The target was an HD/PDEase domain-containing protein from the Parcubacteria group, possibly a single domain of it: MKKFNFKDFLKEERKLDKVIRFSAQMRIKDESVSEHSFHVALYSMILADLEEKIFKNKINKEKILKTALLHDLEECLTGDIIYDFKHTNESLTREIKRMSQKFFENLMKNFPEKIAKEYVLFWRTSKDKNKIEGKIIEAADKLEGLIYALNEFLLGNKAFKPIIETYKKQSKGLKLKSLNLILKQIL

The starting design was a 65-residue minibinder: DEAMVRRLFRAVFEALREAKRAAGGRNPARPRRLVDNVVRYLRRVAAYPGVDLRPDFRRELRLLQ

The two are predicted to dock like this:
């Protein structure tokens, strides 16, 4: 039976504060993956509430919150991989995803088996866009990226204009009613 | 798994060659930051416990730096 080793988990998890998003771009204000992950969890909760209470969809909010918190945690080990590059082709995307899962599973070895298995399941849910929970996480992730990019542009960083257009297109392509409601207010 | 790491390195090197060809040199700062990001990622993979990186992949990684 695996033992719980919080100290070993903590050593790696705290590195997430030092992983900076958009590392290939010049940035006025850096954003860590930790900061991004908090906003994604917050936006996921809001999107889930809108989907449930306004659009009347069945939503497992506990699952969404746990999934959102874990969705990029392996980046404390891998770092932030440039989005356009990792999606160059399906083969590359697949191999990077397999390696990311290995990093996440290794991090989870610090937990008792029952807990580790549950966290791996939530992490995998964050990558499954065919489920409503995964779709909500993807929506929150793209919304956070869009908001960050909009703020960089407002501060004078014009290099984020193409990034804004990419996130707008991807966000609208999700066809999620809750996300569209929010997009009308910020675009 | 050694086979998975080998597949990953091959896929990354091929994609990086494609990205360099497509860039055309119009904005050299962006391609360099991409290479730096990718090299950093591959170093983390190479440092993963139990990985014994083949000499040819280690050499190619050095040449990208």
């Amino acid at each position: 039976m695996k033992k719980f080793n919080f100290k070993d988990f903590l050593k790696e998890e705290r590195k997430l504060d030092k992983v900076i998003r958009f590392s290939a771009q010049m940035r006025i204000k850096d954003e860590s993956v930790s900061e991004h992950s908090f906003h994604v969890a917050l936006y996921s909760m809001i999107l889930a509430d809108l989907e449930e209470k306004i659009f009347k969809n069945k939503i497992n909010k506990e699952k969404i919150l746990k999934t959102a918190l874990l969705h990029d945690l392996e980046e404390c080990l891998t770092g932030d991989i440039i989005y356009d590059f990792k999606h160059t082709n399906e083969s590359l995307t697949r191999e990077i995803k397999r390696m990311s899962q290995k990093f996440f599973e290794n991090l989870m070895k610090n937990f008792p088996e029952k807990i580790a298995k549950e966290y791996v399941l939530f992490w995998r849910t964050s990558k499954d866009k065919n489920k409503i929970e995964g779709k909500i996480i993807e929506a929150a992730d793209k919304l956070e990226g869009l908001i960050y990019a909009l703020n960089e542009f407002l501060l004078g960083n014009k290099a984020f204009k193409p990034i804004i257009e990419t996130y707008k297109k991807q966000s609208k392509g999700l066809k999620l009613k809750s996300l569209n409601l929010i997009l009308k207010q910020i675009l | 798994d050694e086979a998975m790491v080998r597949r990953l390195f091959r896929a990354v090197f091929e994609a990086l060659r494609e990205a360099k060809r497509a860039a055309g040199g119009r904005n050299p700062a962006r391609p360099r930051r991409l290479v730096d990001n990718v090299v950093r990622y591959l170093r983390r993979v190479a440092a993963y416990p139990g990985v014994d990186l083949r000499p040819d992949f280690r050499r190619e990684l050095r040449l990208l730096q």

The site combined a largely hydrophobic helical surface of the target (T78, F85, L92, I96, M99, F103), bordered by charged E95, R98 and K102, with loops at S23–A24 and G79–I82. The binder met it with its first two helices and the loop residue Y48. Nothing here was measured: every structure and every effect on binding is a computed prediction.

## Mutant 1: positions 37, 45 and 48

N37→H, V45→I and Y48→K together gave a large predicted loss. H37 retained a hydrogen bond to target S23, and I45 extended its packing to target T78. Y48 had covered target M99, F103 and N106 and hydrogen-bonded to the K102 backbone, whereas lysine reached only F103. Losing that broad aromatic surface was a plausible cause.

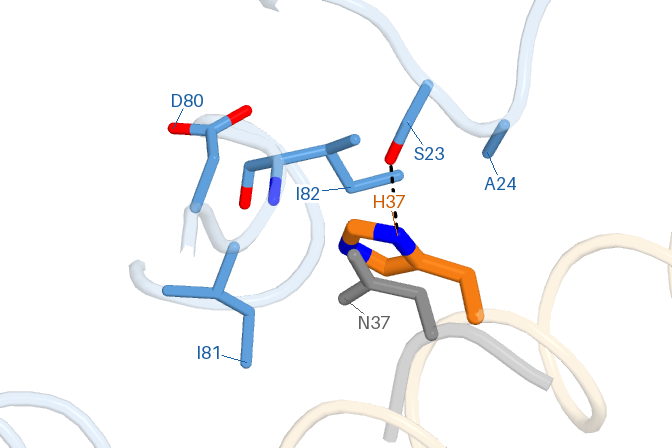
N37→H with target S23, A24, D80, I81 and I82, showing the old side chain in gray, the new one in orange and the target's residues in blue. Here and below, any dashes link polar atoms that lie close in one sampled model; a bond that most other predictions lack is treated as absent in the text.

## Mutant 2: positions 12, 19 and 45

With V12→S, A19→I and V45→I, the binder was predicted to bind far more weakly. V12 had rested against target F85 and L92, V45 against M99 and F103, while A19 had no stable partner. The mutant could not be placed reliably on the target, so contacts could not explain the loss.

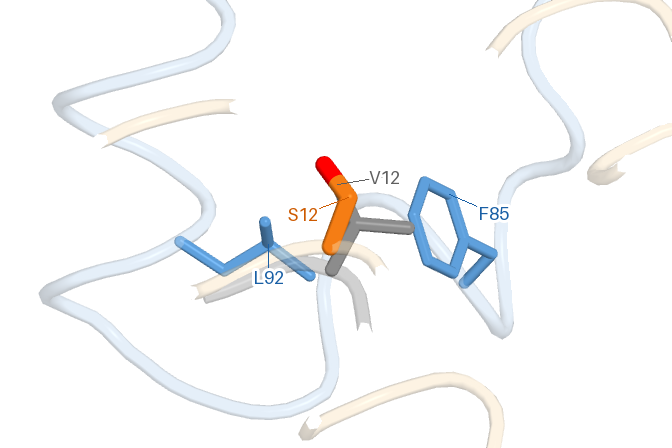
V12→S with target F85 and L92.

## Mutant 3: positions 4, 18 and 37

The predicted effect of M4→V, E18→S and N37→H was positive. V4 added target M99 to the packing against R98 and K102, and position 18 lost only a marginal contact. H37 preserved asparagine's hydrogen bonds to target S23 and the D80 and I82 backbone, and extended its packing from I82 to I81 and F85. A polar ring may have suited this mix of exposed backbone and hydrophobic side chains, though its contribution was not isolated. All three substitutions were carried forward.

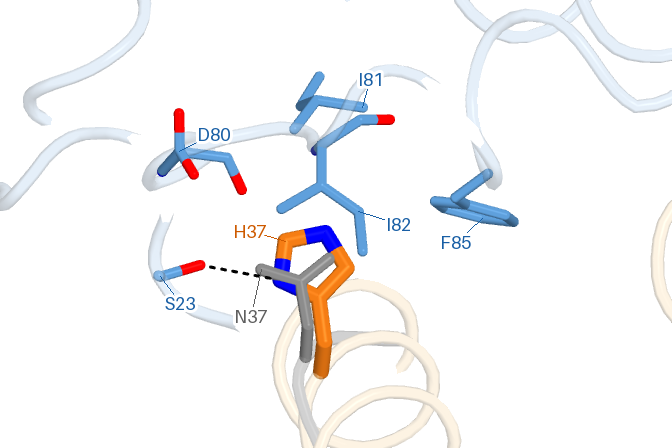
N37→H with target S23, D80, I81, I82 and F85.

## Mutant 4: positions 8, 33 and 44

L8→F, R33→K and R44→Y made a much poorer predicted binder than the best design so far. No dependable pose emerged. L8 had nestled against target E95, I96 and M99, where a rigid ring might not fit. The contact of R33 with target A24 and the hydrogen bond from R44 to the target's T78 backbone were also at stake.

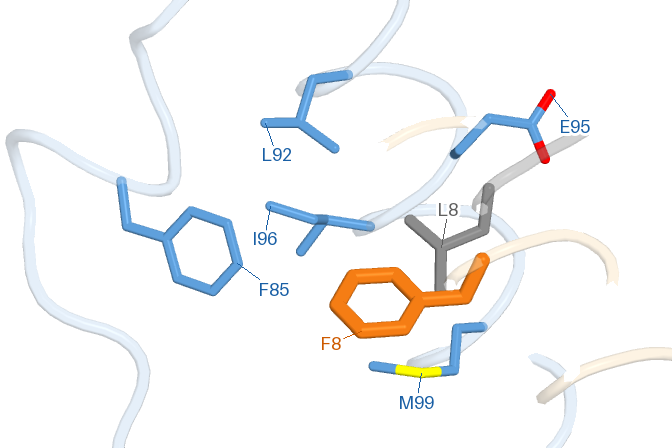
L8→F with target F85, L92, E95, I96 and M99.

## Mutant 5: positions 7, 8 and 44

R7→W, L8→H and R44→D were predicted to impair binding severely. Tryptophan gave up the salt bridge to target E95, and aspartate only grazed target T78. H8 hydrogen-bonded to the target's E95 backbone, but placed a polar ring against I96 and M99, which probably suited leucine better.

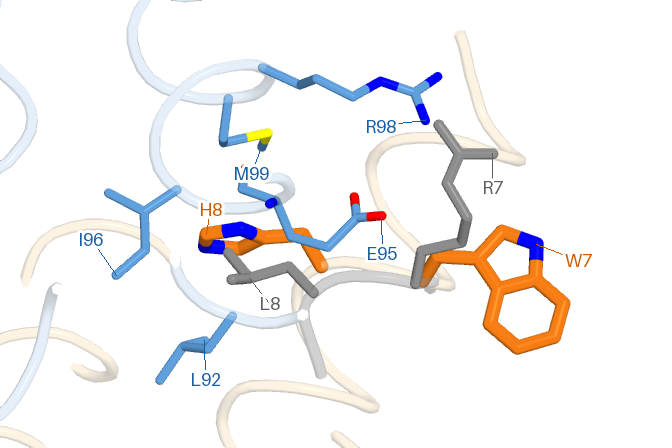
L8→H and R7→W with target L92, E95, I96, R98 and M99.

## Mutant 6: positions 7, 41 and 48

A predicted loss followed R7→N, Y41→V and Y48→M. N7 still touched target E95 but could not form a salt bridge, and V41 kept target F85 while losing I81. M48, like lysine earlier, reached only target F103, suggesting that a flexible chain could not replace the tyrosine.

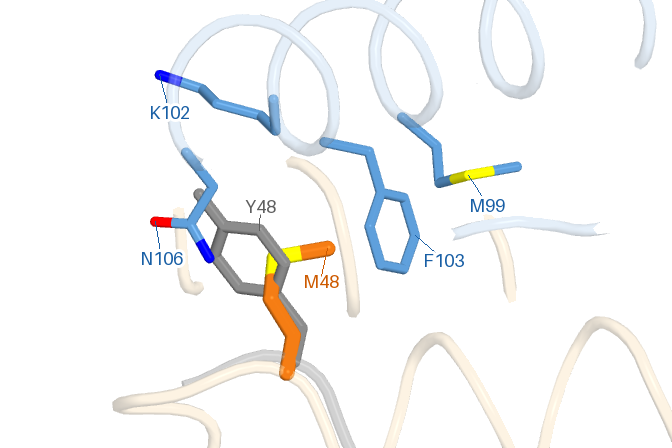
Y48→M with target M99, K102, F103 and N106.

## Mutant 7: positions 11, 33 and 37

The combination A11→D, R33→H and H37→Q was predicted to bind much more weakly. The pose shifted. Where alanine had packed against target L92 and E95, aspartate brought a negative charge near E95, probably causing repulsion. H33 lost target A24, and Q37 retained packing on target I82 but none of histidine's hydrogen bonds.

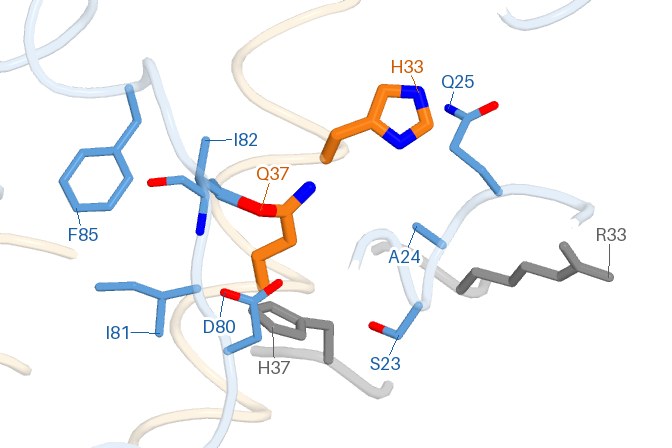
H37→Q and R33→H with target S23, A24, Q25, D80, I81, I82 and F85.

## Mutant 8: positions 11, 33 and 44

For A11→M, R33→I and R44→A, the predicted effect was negative. M11 added contact with target S91, and I33 still lay against target A24. Alanine lost the hydrogen bond from R44 to the target's T78 backbone, although binder R40 picked up bonds to the T78 and D80 backbone. These exchanges did not clearly account for the loss.

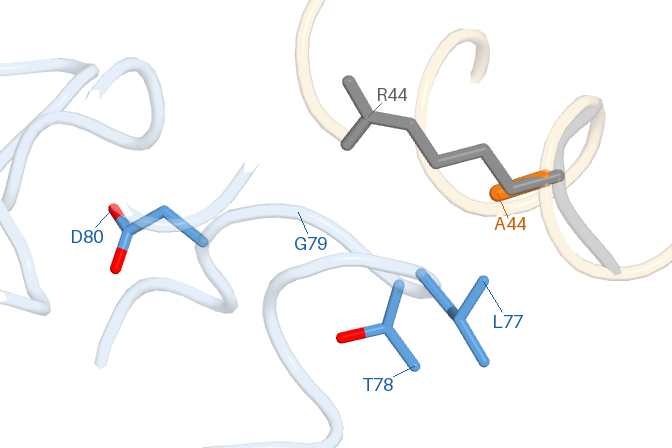
R44→A with target L77, T78, G79 and D80.

## Mutant 9: positions 1, 8 and 44

D1→T, L8→Y and R44→S produced a large predicted loss, and the binder's placement became uncertain. The substitutions removed the charge that paired with target K102 and the long side chain that reached the target's T78 backbone. Tyrosine may also have been too bulky for leucine's place beside target I96 and M99.

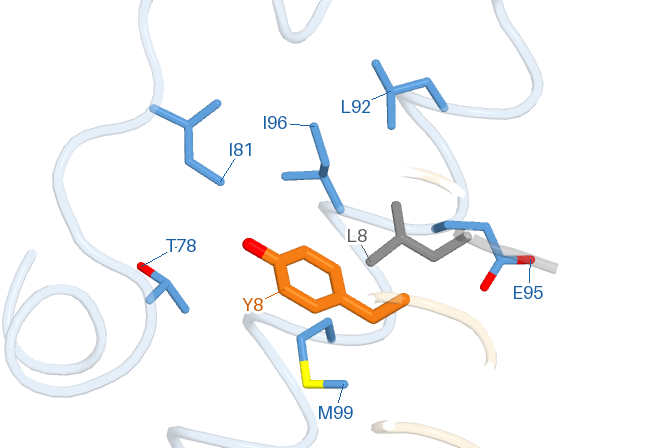
L8→Y with target T78, I81, L92, E95, I96 and M99.

## Mutant 10: positions 4, 12 and 17

V4→M, V12→S and R17→A left predicted binding essentially unchanged, and were not kept. Methionine covered target R98, M99 and K102 as valine had, serine still touched target F85, and position 17 stayed clear of the target. Serine at 12 therefore seemed tolerable here, despite its presence in mutant 2.

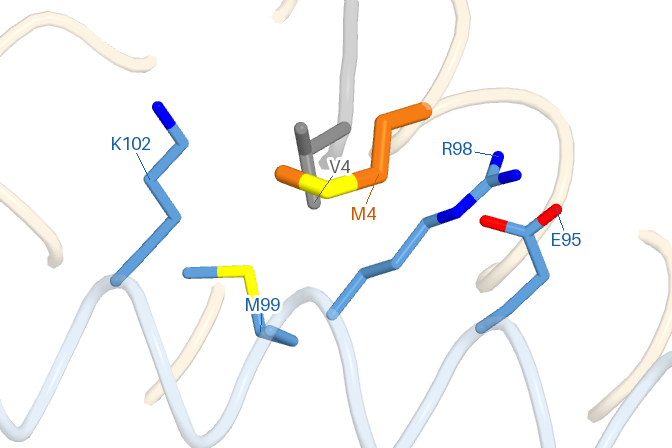
V4→M with target E95, R98, M99 and K102.

## Mutant 11: positions 4, 33 and 48

The mutant carrying V4→Y, R33→F and Y48→H was a far poorer predicted binder. Y4 lost target M99. F33 gained target I82, while binder H37 lost its hydrogen bond to target S23. H48 held target F103 and N106 but released M99 and K102, suggesting that the smaller ring could not span tyrosine's patch.

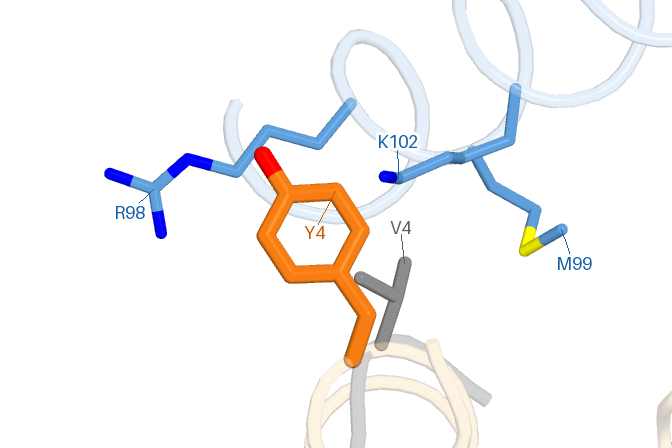
V4→Y with target R98, M99 and K102.

## Mutant 12: positions 1, 8 and 41

D1→S, L8→V and Y41→S were predicted to impair binding greatly. No trustworthy pose was obtained. Besides removing the salt bridge to target K102, the substitutions shortened side chains that had packed on target I96 and M99 (L8) and on I81 and F85 (Y41), perhaps leaving gaps.

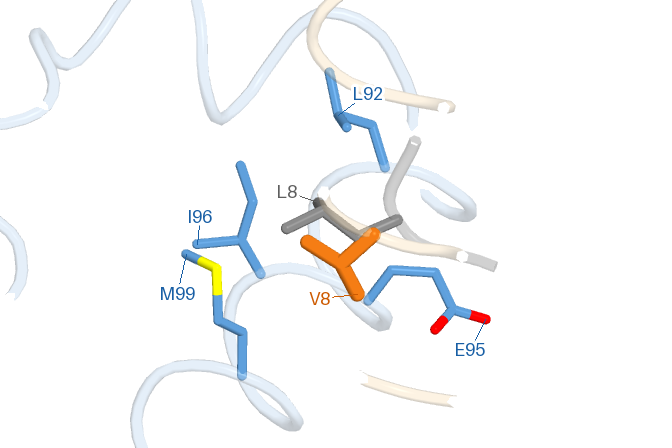
L8→V with target L92, E95, I96 and M99.

## Mutant 13: positions 12, 49 and 53

With V12→S, P49→H and L53→M, the design was predicted to bind more weakly. S12 kept target F85, H49 reached target M99, and M53 stayed away from the interface. Elsewhere, binder V4 lost target R98 and binder A11 lost L92. Removing proline may have loosened the loop beside Y48, but the contacts did not settle the cause.

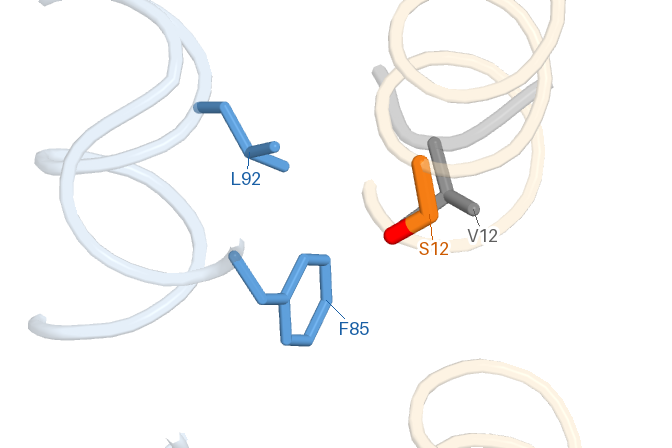
V12→S with target F85 and L92.

## Mutant 14: positions 33, 37 and 38

R33→Y, H37→L and V38→M had a strongly negative predicted effect. Y33 formed new hydrogen bonds to target S23 and the A24 backbone, and M38 stayed on target F85. L37, however, lost all of histidine's hydrogen bonds and packed only on target I82. As with glutamine earlier, losing this hold on the target's loops may have been costly.

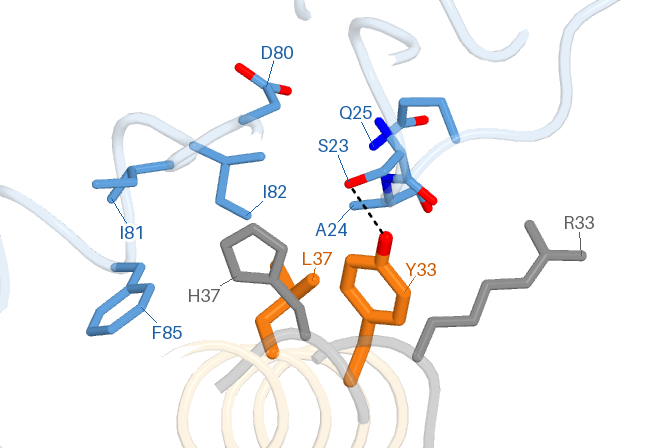
H37→L and R33→Y with target S23, A24, Q25, D80, I81, I82 and F85.

## Mutant 15: positions 12, 31 and 63

V12→S, P31→M and L63→R brought a predicted gain, and all were kept. S12 remained on target F85 and binder A15 gained target T88, as had also happened in mutants 10 and 13. Neither position 31 nor 63 had a lasting target contact before or after. The contacts thus did not explain the gain, which may have arisen within the binder's own fold.

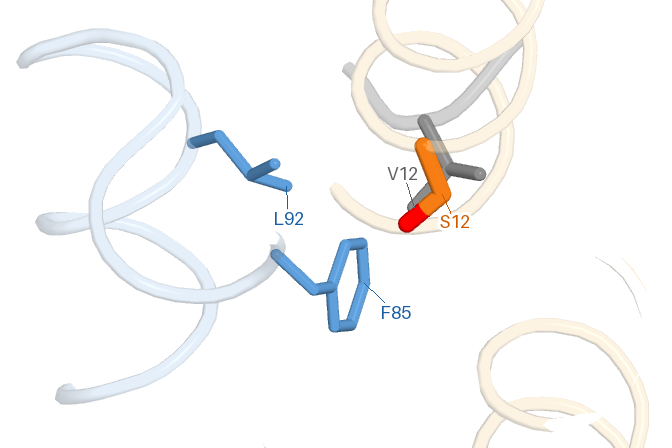
V12→S with target F85 and L92.

## What the predictions favored

Mutant 15 was the best design overall, a far better predicted binder than the start, with a confidently modelled interface. It carried M4→V, V12→S, E18→S, P31→M, N37→H and L63→R: DEAVVRRLFRASFEALRSAKRAAGGRNPARMRRLVDHVVRYLRRVAAYPGVDLRPDFRRELRRLQ

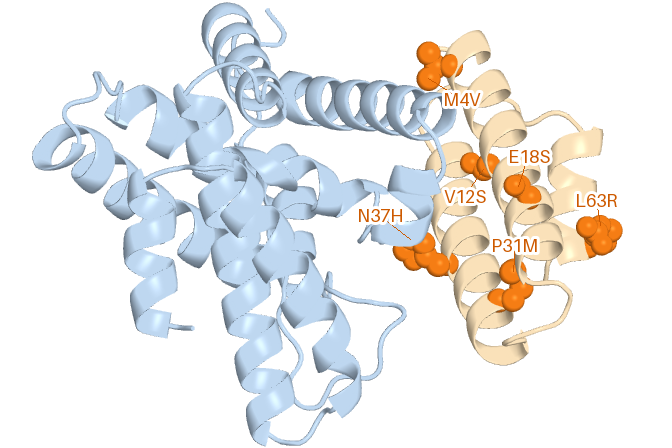
The whole final complex, with the target in pale blue, the binder in pale orange and side chains that differ from the start as orange spheres.

Because substitutions always came in groups, preferences at single positions remained inferences. On the binder's first helix, the predictions favored leucine at 8 against target I96 and M99, with valine or methionine at 4 and small, uncharged residues at 11 and 12 facing target L92 and F85. Binder D1 and R7 supplied complementary charges for target K102 and E95.

Along the second helix, they favored histidine at 37, combining hydrogen bonds with packing at target S23, I81 and I82, and arginines at 33 and 44 beside target A24 and T78. Binder V38 and Y41 covered target F85, V45 met M99, and the loop's Y48 spanned M99, K102, F103 and N106.

The changes to avoid, all found in poorer predicted binders, were aromatic or shorter side chains at binder position 8, a negative charge at 11, glutamine or leucine at 37, removal of the charges at 1, 7 and 44, and replacement of either tyrosine at 41 or 48.